# Recognizing a Mixed Surface on an SRPBCC Protein

A surface that mixes hydrophobic side chains, charged groups and exposed backbone poses a chemical problem: a binder must cover the nonpolar parts without leaving the polar ones stripped of water and unpartnered. An SRPBCC domain-containing protein from Betaproteobacteria presented such a site to a nanobody, spread across a helix, a sheet and neighbouring loops. Every structure and outcome described here was predicted by a model, not measured in an experiment.

Target sequence: MHQRITLNVGYDQPQEAWDAVMAAYRAMPGWIESDDMPHWFGTESDERYVMASVEPSGIVLEGKMEAFEWEHWVADLCTRLSIVLGRPVGDAES

Starting nanobody: EVQLVESGGGLVQPGRSLTLSCAASGFISDSYAVGWYRQAPGKQRELVAAIYDRLILGIDSVRGRFTISRDNAKNSIYLQMNSLRPEDTALYYCARSEDGSLGPPAFRYWGQGTQVTVSS

Structure prediction before any mutation:
Amino acid sequence: MHQRITLNVGYDQPQEAWDAVMAAYRAMPGWIESDDMPHWFGTESDERYVMASVEPSGIVLEGKMEAFEWEHWVADLCTRLSIVLGRPVGDAES
Amino acid sequence: EVQLVESGGGLVQPGRSLTLSCAASGFISDSYAVGWYRQAPGKQRELVAAIYDRLILGIDSVRGRFTISRDNAKNSIYLQMNSLRPEDTALYYCARSEDGSLGPPAFRYWGQGTQVTVSS
């Protein structure tokens, strides 16, 4: 149920890269428009949500979701990010 | 001209909380990254947390304990510091980048700092 992945997109990206990441975030299914950090499907108090942050090791996605749905949602995001950043994006630990 | 003034520092016991505030004169918007750095005596200044647009960066040593936020309408940046430890003792600086870059080299504008001391 609890899910977490770190993507290989380090924090030292230029502004253009972050703008592209934000555009990809807004295009993903479940996007919630708010003043808060990126969320999809719900918030931390809900039974189903995804949120994104950044650590020195990379973009962190975490939330609550069924494993099958999570894997497909993350794969879709990684595909989009790979295109907009011009390099393979995936699990930083792989 | 960008001017940043920090406040909210002080002497606190371990395990307590503080909220740091940074008042910016001039321009804070989603176009610039803003952040908090800290420097302990004899140490290099280190990134604590940063925010650009909705992207929030935080370092591992403060994860789950410190939360950065921004209020553009008030030209203010905040750092909520919970579960403070003696190793958090440092001079804390508010900073703004030249652009939307989150990494340390991009931060050009700095406040004077506010001292946080955590000791029993």

Residues were numbered sequentially along each chain, not by an antibody scheme. At the start, the binder's CDR2 lay against the target helix bearing W18 and M22 and paired with the target strand at V54, while CDR3 reached target Y11, Q15 and W18. Each trial altered the best design so far, called the parent, and was compared with it.

## The helix face and the adjoining loop

In trial 1, the prediction for binder change L55→D was weaker binding than the parent's. The leucine, in CDR2, had rested against target W18 and M22, and the variant could not be placed reliably. Burying a carboxylate against an indole and a thioether probably cost hydration with little in return.

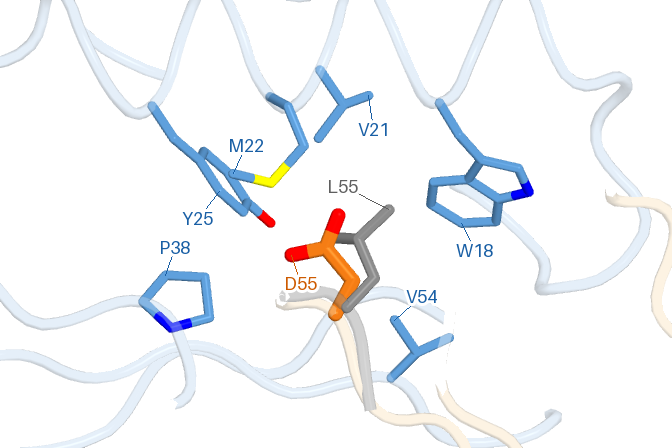
L55→D overlaid on the parent's pose near target W18, M22 and Y25, with the old side chain gray, the new one orange and target residues blue. In every panel, a dashed line is a polar contact in that particular model; only those that persist from model to model count as bonds in the text.

Trial 2 made D99→E in CDR3, giving what was predicted to be a poorer binder than the parent. The aspartate had lain against target Q15, whereas glutamate yielded no dependable pose. Since the charge was conserved, the extra methylene was the likely difficulty.

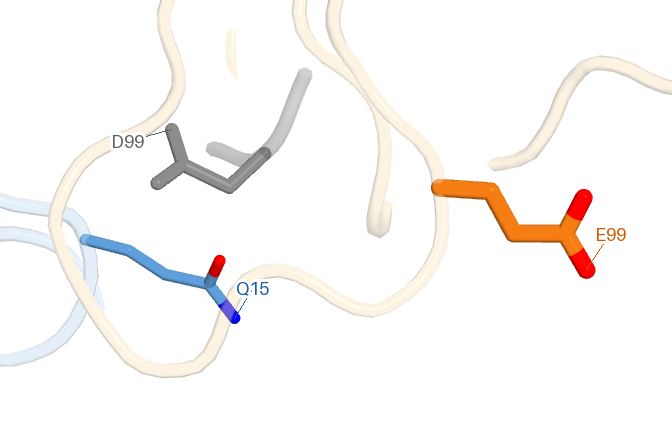
D99→E overlaid on the parent's pose beside target Q15.

Given I56→V in trial 3, the model expected improved binding, and this variant became the parent. Both residues contacted target M37 and formed a backbone hydrogen bond with target V54. Valine preserves β-branching with one carbon fewer and may have fitted more easily, although the unchanged contacts did not explain the gain.

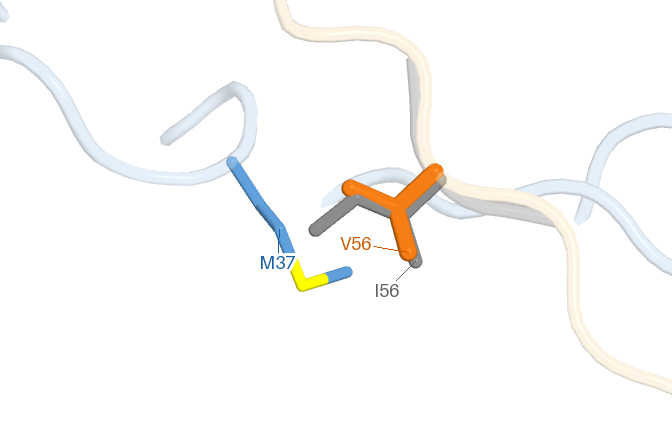
I56→V beside target M37.

In trial 4, the complex bearing Y52→K was predicted to be far looser than the parent's. This CDR2 tyrosine had lain across target Q15, W18 and D19 and hydrogen-bonded to D19. Lysine could in principle pair with that acid, but no convincing arrangement emerged. A flexible chain was probably a poor substitute for a flat ring with a polar tip.

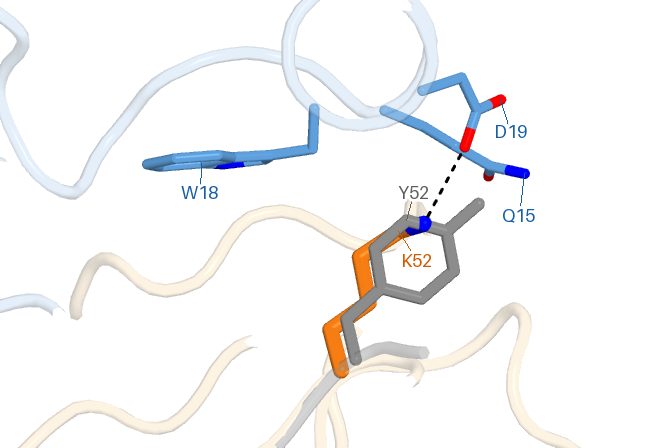
Y52→K near target Q15, W18 and D19.

Trial 5 combined D53→R with D99→E, and the prediction was greatly weakened binding. Binder D53 had formed a salt bridge with target R26, and binder D99 had touched target Q15; the variant's position was uncertain. Arginine plausibly turned attraction into repulsion, but its share was unknown, since D99→E was already unfavorable alone.

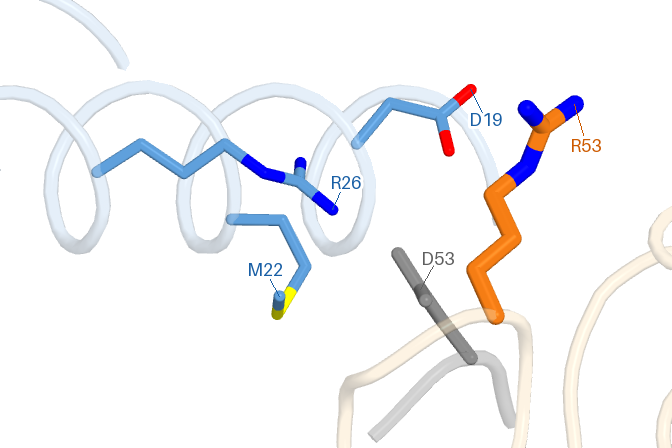
D53→R near target D19, M22 and R26.

With L55→Q in trial 6, the nanobody was modelled as a far poorer binder than the parent. No reliable pose replaced the leucine's packing against target W18 and M22. A neutral amide had now fared badly as well as an acid, suggesting that this patch disfavored polarity even without charge.

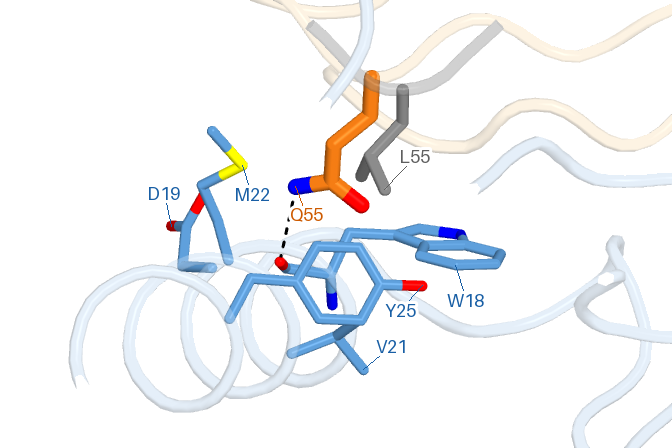
L55→Q among target W18, D19, V21, M22 and Y25.

## The strand edge

Given G58→Y in trial 7, binding was expected to improve, and the change was carried forward. This CDR2 position retained its backbone hydrogen bond with target V54, while the new ring acquired no steady partner.

The differences appeared elsewhere. Binder R54 gained hydrogen bonds to the backbone of target D36 and M37 and ceased to rest against D35. In the binder's framework, R63 gained a hydrogen bond to target S53 and lost its salt bridge with target E62. Replacing a flexible glycine may have steadied the segment and repositioned its neighbours.

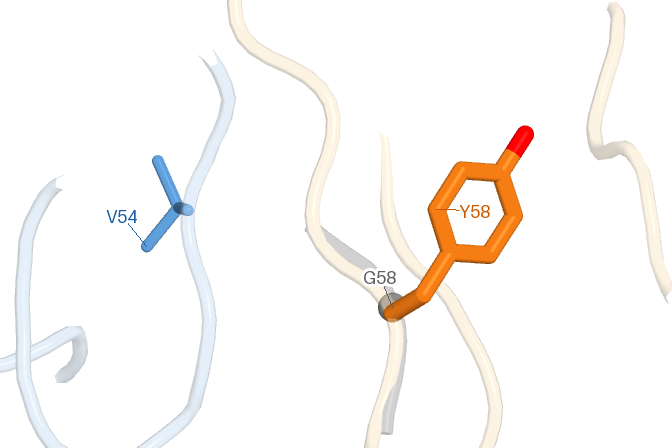
G58→Y beside target V54.

The complex formed with L57→W in trial 8 was computed to be much looser than the parent's. The binder's leucine had fitted against target Y11 and V54, and the tryptophan variant found no well-defined placement. Both side chains are hydrophobic, so the indole was probably too bulky for this position between two strand-pairing residues.

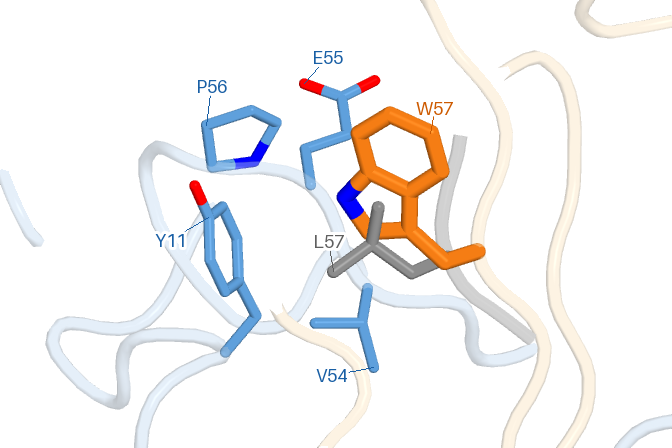
L57→W near target Y11, V54, E55 and P56.

## The helix and the loop leading into it

Trial 9 paired S31→T in CDR1 with S101→T in CDR3; predicted binding was essentially unchanged, and the parent was retained. Either residue at position 31 only grazed target Q15. Position 101 brushed target Q13, P14 and Q15, with threonine also just reaching D12. Binder R63 regained its salt bridge with target E62, but these adjustments brought no evident net benefit.

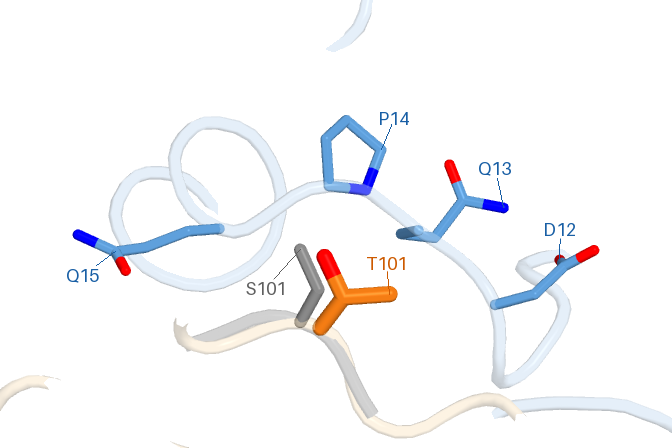
S101→T near target D12, Q13, P14 and Q15.

In trial 10, D99→T gave a binder predicted to be far poorer than the parent. Aspartate had leaned on target Q15, and the variant could not be positioned with confidence. With glutamate also disfavored, both the length and the charge of aspartate seemed to matter. It may have helped shape CDR3, since its modest contact hardly explained so large a loss.

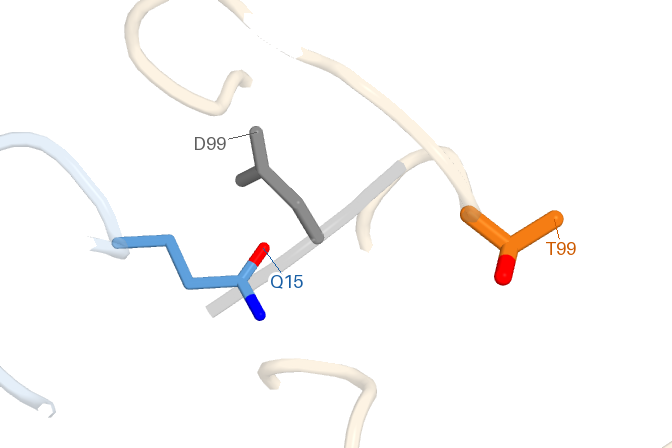
D99→T overlaid on the parent's pose next to target Q15.

Given S31→T and L55→I together in trial 11, the model expected stronger binding, and both entered the parent. Binder I55 kept the contacts with target W18 and M22, binder T31 still only skimmed target Q15, and binder R54 lost its hydrogen bond to the backbone of target M37. Unlike aspartate or glutamine, isoleucine preserved a hydrocarbon surface against the helix, but this trial could not apportion the gain between the two changes.

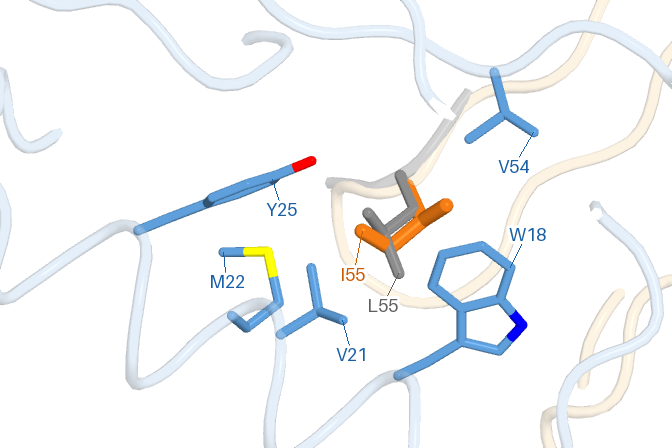
L55→I among target W18, V21, M22, Y25 and V54.

In trial 12, the complex bearing the CDR3 changes S97→A and P104→L was predicted to be tighter, and this variant became the parent. Neither residue at position 97 made a persistent contact with the target. Proline 104 had rested on target Y11, whereas leucine had no lasting partner. The contacts therefore left the gain unexplained; an altered loop conformation, arising from either change, was one possibility.

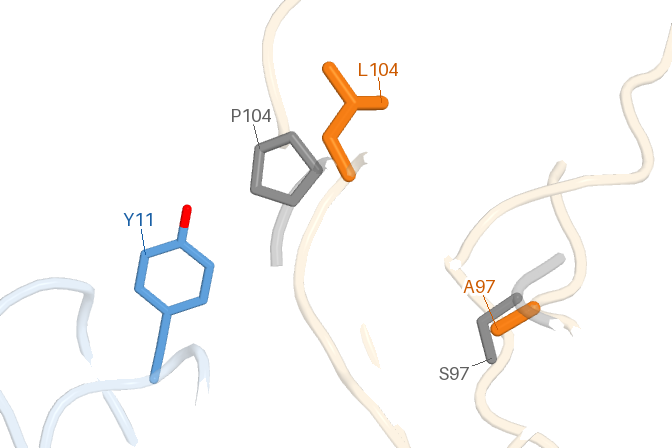
P104→L and S97→A, shown with target Y11.

## The helix–loop junction and the periphery

For R54→H with I55→W in trial 13, the prediction was sharply weakened binding. The parent's R54 had nestled against target M22, W31, S34 and P38. Although close to the like charge of target R26, it formed a salt bridge with E33 and hydrogen bonds to the backbone of S34 and D36. Binder I55 had covered target W18 and M22.

The variant had no trustworthy pose. Histidine lacks arginine's reach and is usually neutral, while tryptophan may have crowded the helix, so either change could have been responsible.

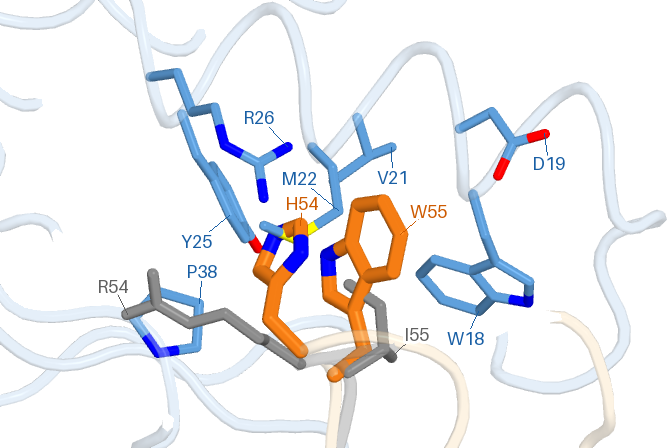
R54→H and I55→W overlaid on the parent's pose near target W18, M22, R26 and P38.

Trial 14 made the reversion T31→S, producing a far poorer predicted binder than the parent. The threonine had made only glancing contact with target Q15, yet the serine variant could not be placed reliably. This single change supported T31 in this parent, although introducing it alongside S101→T had made little difference earlier. The contacts did not account for the size of the effect.

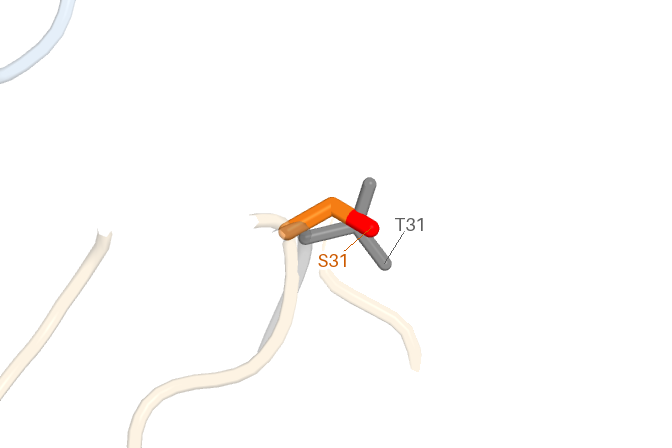
T31→S overlaid on the parent's pose, with no target residue near enough to draw.

Given R54→G and V56→I in trial 15, the model expected greatly diminished binding. Binder R54 had engaged the target loop and binder V56 had met target M37 and V54, but the variant settled into no clear arrangement. Glycine removed every side-chain interaction of the arginine, a plausible cause, although the return to the less favored isoleucine may also have contributed.

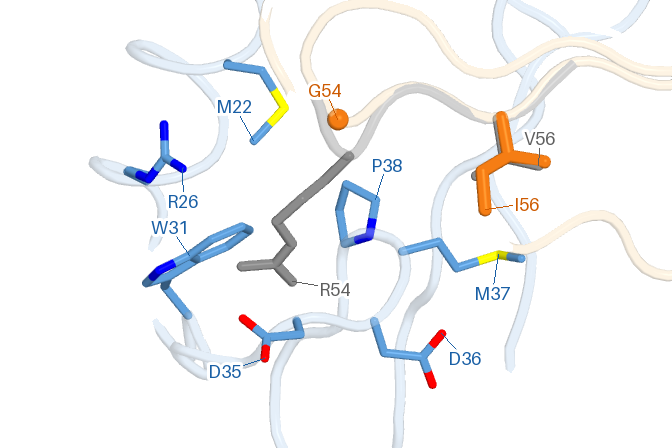
R54→G and V56→I overlaid on the parent's pose near target M22, W31, D36, M37 and P38.

The complex bearing Y52→R and G103→N in trial 16 was modelled as looser than the parent's. Binder R52 still touched target W18 and formed a salt bridge with D19, but lacked the tyrosine's packing against Q15 and D19. In CDR3, N103 lay against target Y11 and D12, where glycine had scarcely reached Y11. The result was consistent with the earlier lysine trial in suggesting that charge could not replace the ring, though the asparagine's effect was not isolated.

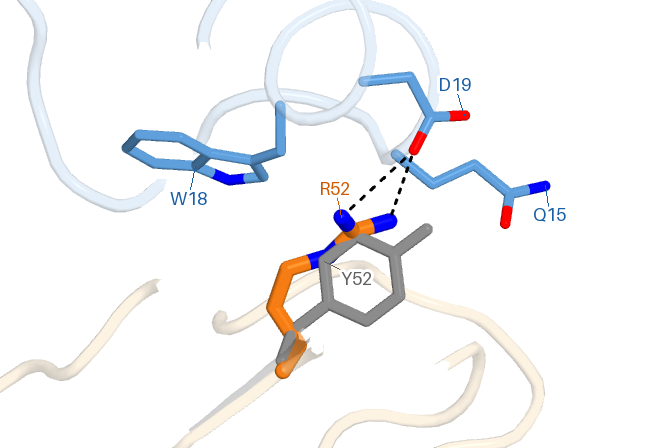
Y52→R near target Q15, W18 and D19.

In trial 17, the prediction for R54→K alone was much weaker binding. The nanobody shifted on the target, and lysine held none of the arginine's contacts steadily. Positive charge was evidently insufficient. Arginine's planar guanidinium can donate hydrogen bonds in several directions, which probably let it engage target E33 and the loop backbone at once.

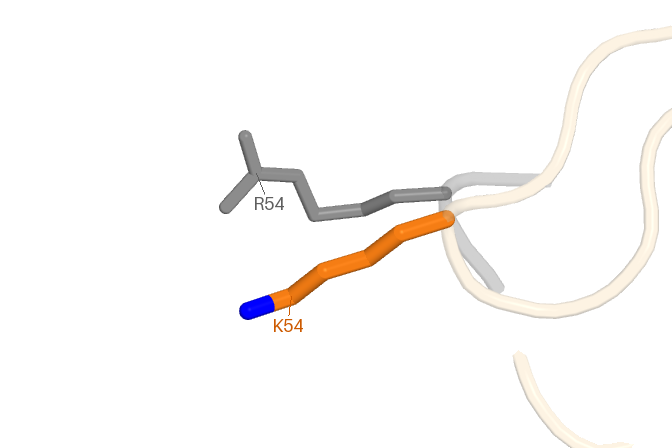
R54→K, with the parent laid onto the variant's pose and no target residue drawn.

Trial 18 combined R54→G with Y58→K, giving a binder computed to be far poorer than the parent. Glycine only brushed target M22, M37 and P38, while K58 kept the backbone hydrogen bond with target V54. Binder D53 recovered a salt bridge with target R26, but binder R63 lost its hydrogen bonds to target S53 and the V54 backbone. Strand pairing and the restored ion pair apparently could not offset removing both the arginine and the tyrosine.

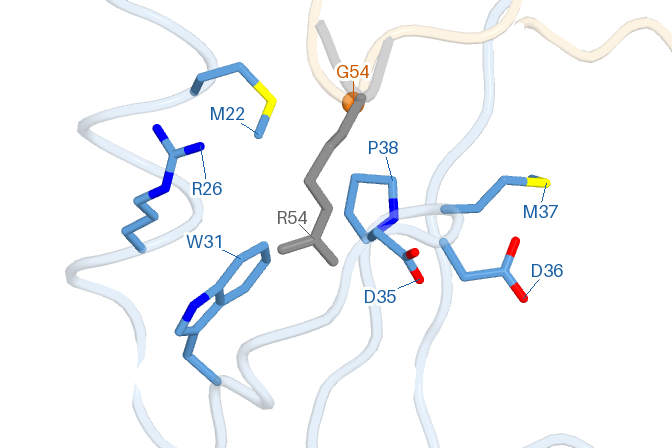
R54→G near target M22, R26, W31, M37 and P38.

## The interface as a whole

The best design was the variant from trial 12, which carried S31→T, L55→I, I56→V, G58→Y, S97→A and P104→L. It was predicted to bind far better than the starting nanobody, and its interface was modelled with confidence.

Final nanobody: EVQLVESGGGLVQPGRSLTLSCAASGFISDTYAVGWYRQAPGKQRELVAAIYDRIVLYIDSVRGRFTISRDNAKNSIYLQMNSLRPEDTALYYCARAEDGSLGLPAFRYWGQGTQVTVSS

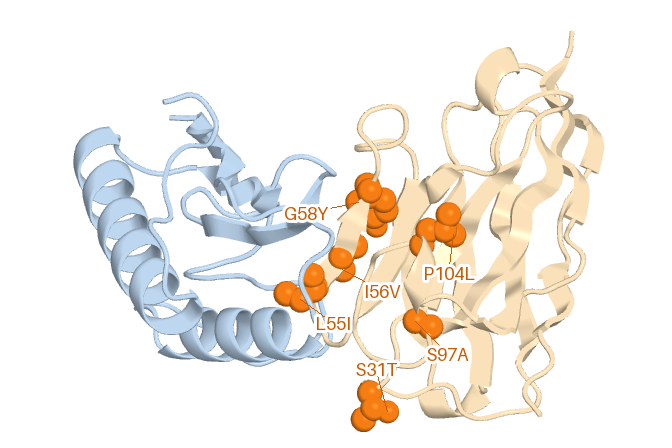
The final complex, with the target pale blue, the binder pale orange and side chains that differ from the start as orange spheres.

The predictions favored an interface carried chiefly by CDR2. Against the target helix, they preferred tyrosine at binder position 52, to meet W18 and hydrogen-bond to D19, and a branched aliphatic residue at 55, to cover W18 and M22. The target loop around E33 called for arginine at binder position 54. Along the target strand, they favored valine at binder position 56, leucine at 57 and tyrosine over glycine at 58, with backbone pairing to target V54 preserved.

Outside CDR2, the predictions favored keeping binder D99 and, in the final background, T31; A97 and L104 were supported only as a pair. They argued against polar residues at 55, a bulky indole at 57, a cation in place of the ring at 52 and, less certainly, a positive residue at 53 facing target R26. Even replacements that conserved charge at 54 and 99 lowered predicted binding, suggesting that this site required the appropriate side-chain shape as well as the appropriate charge.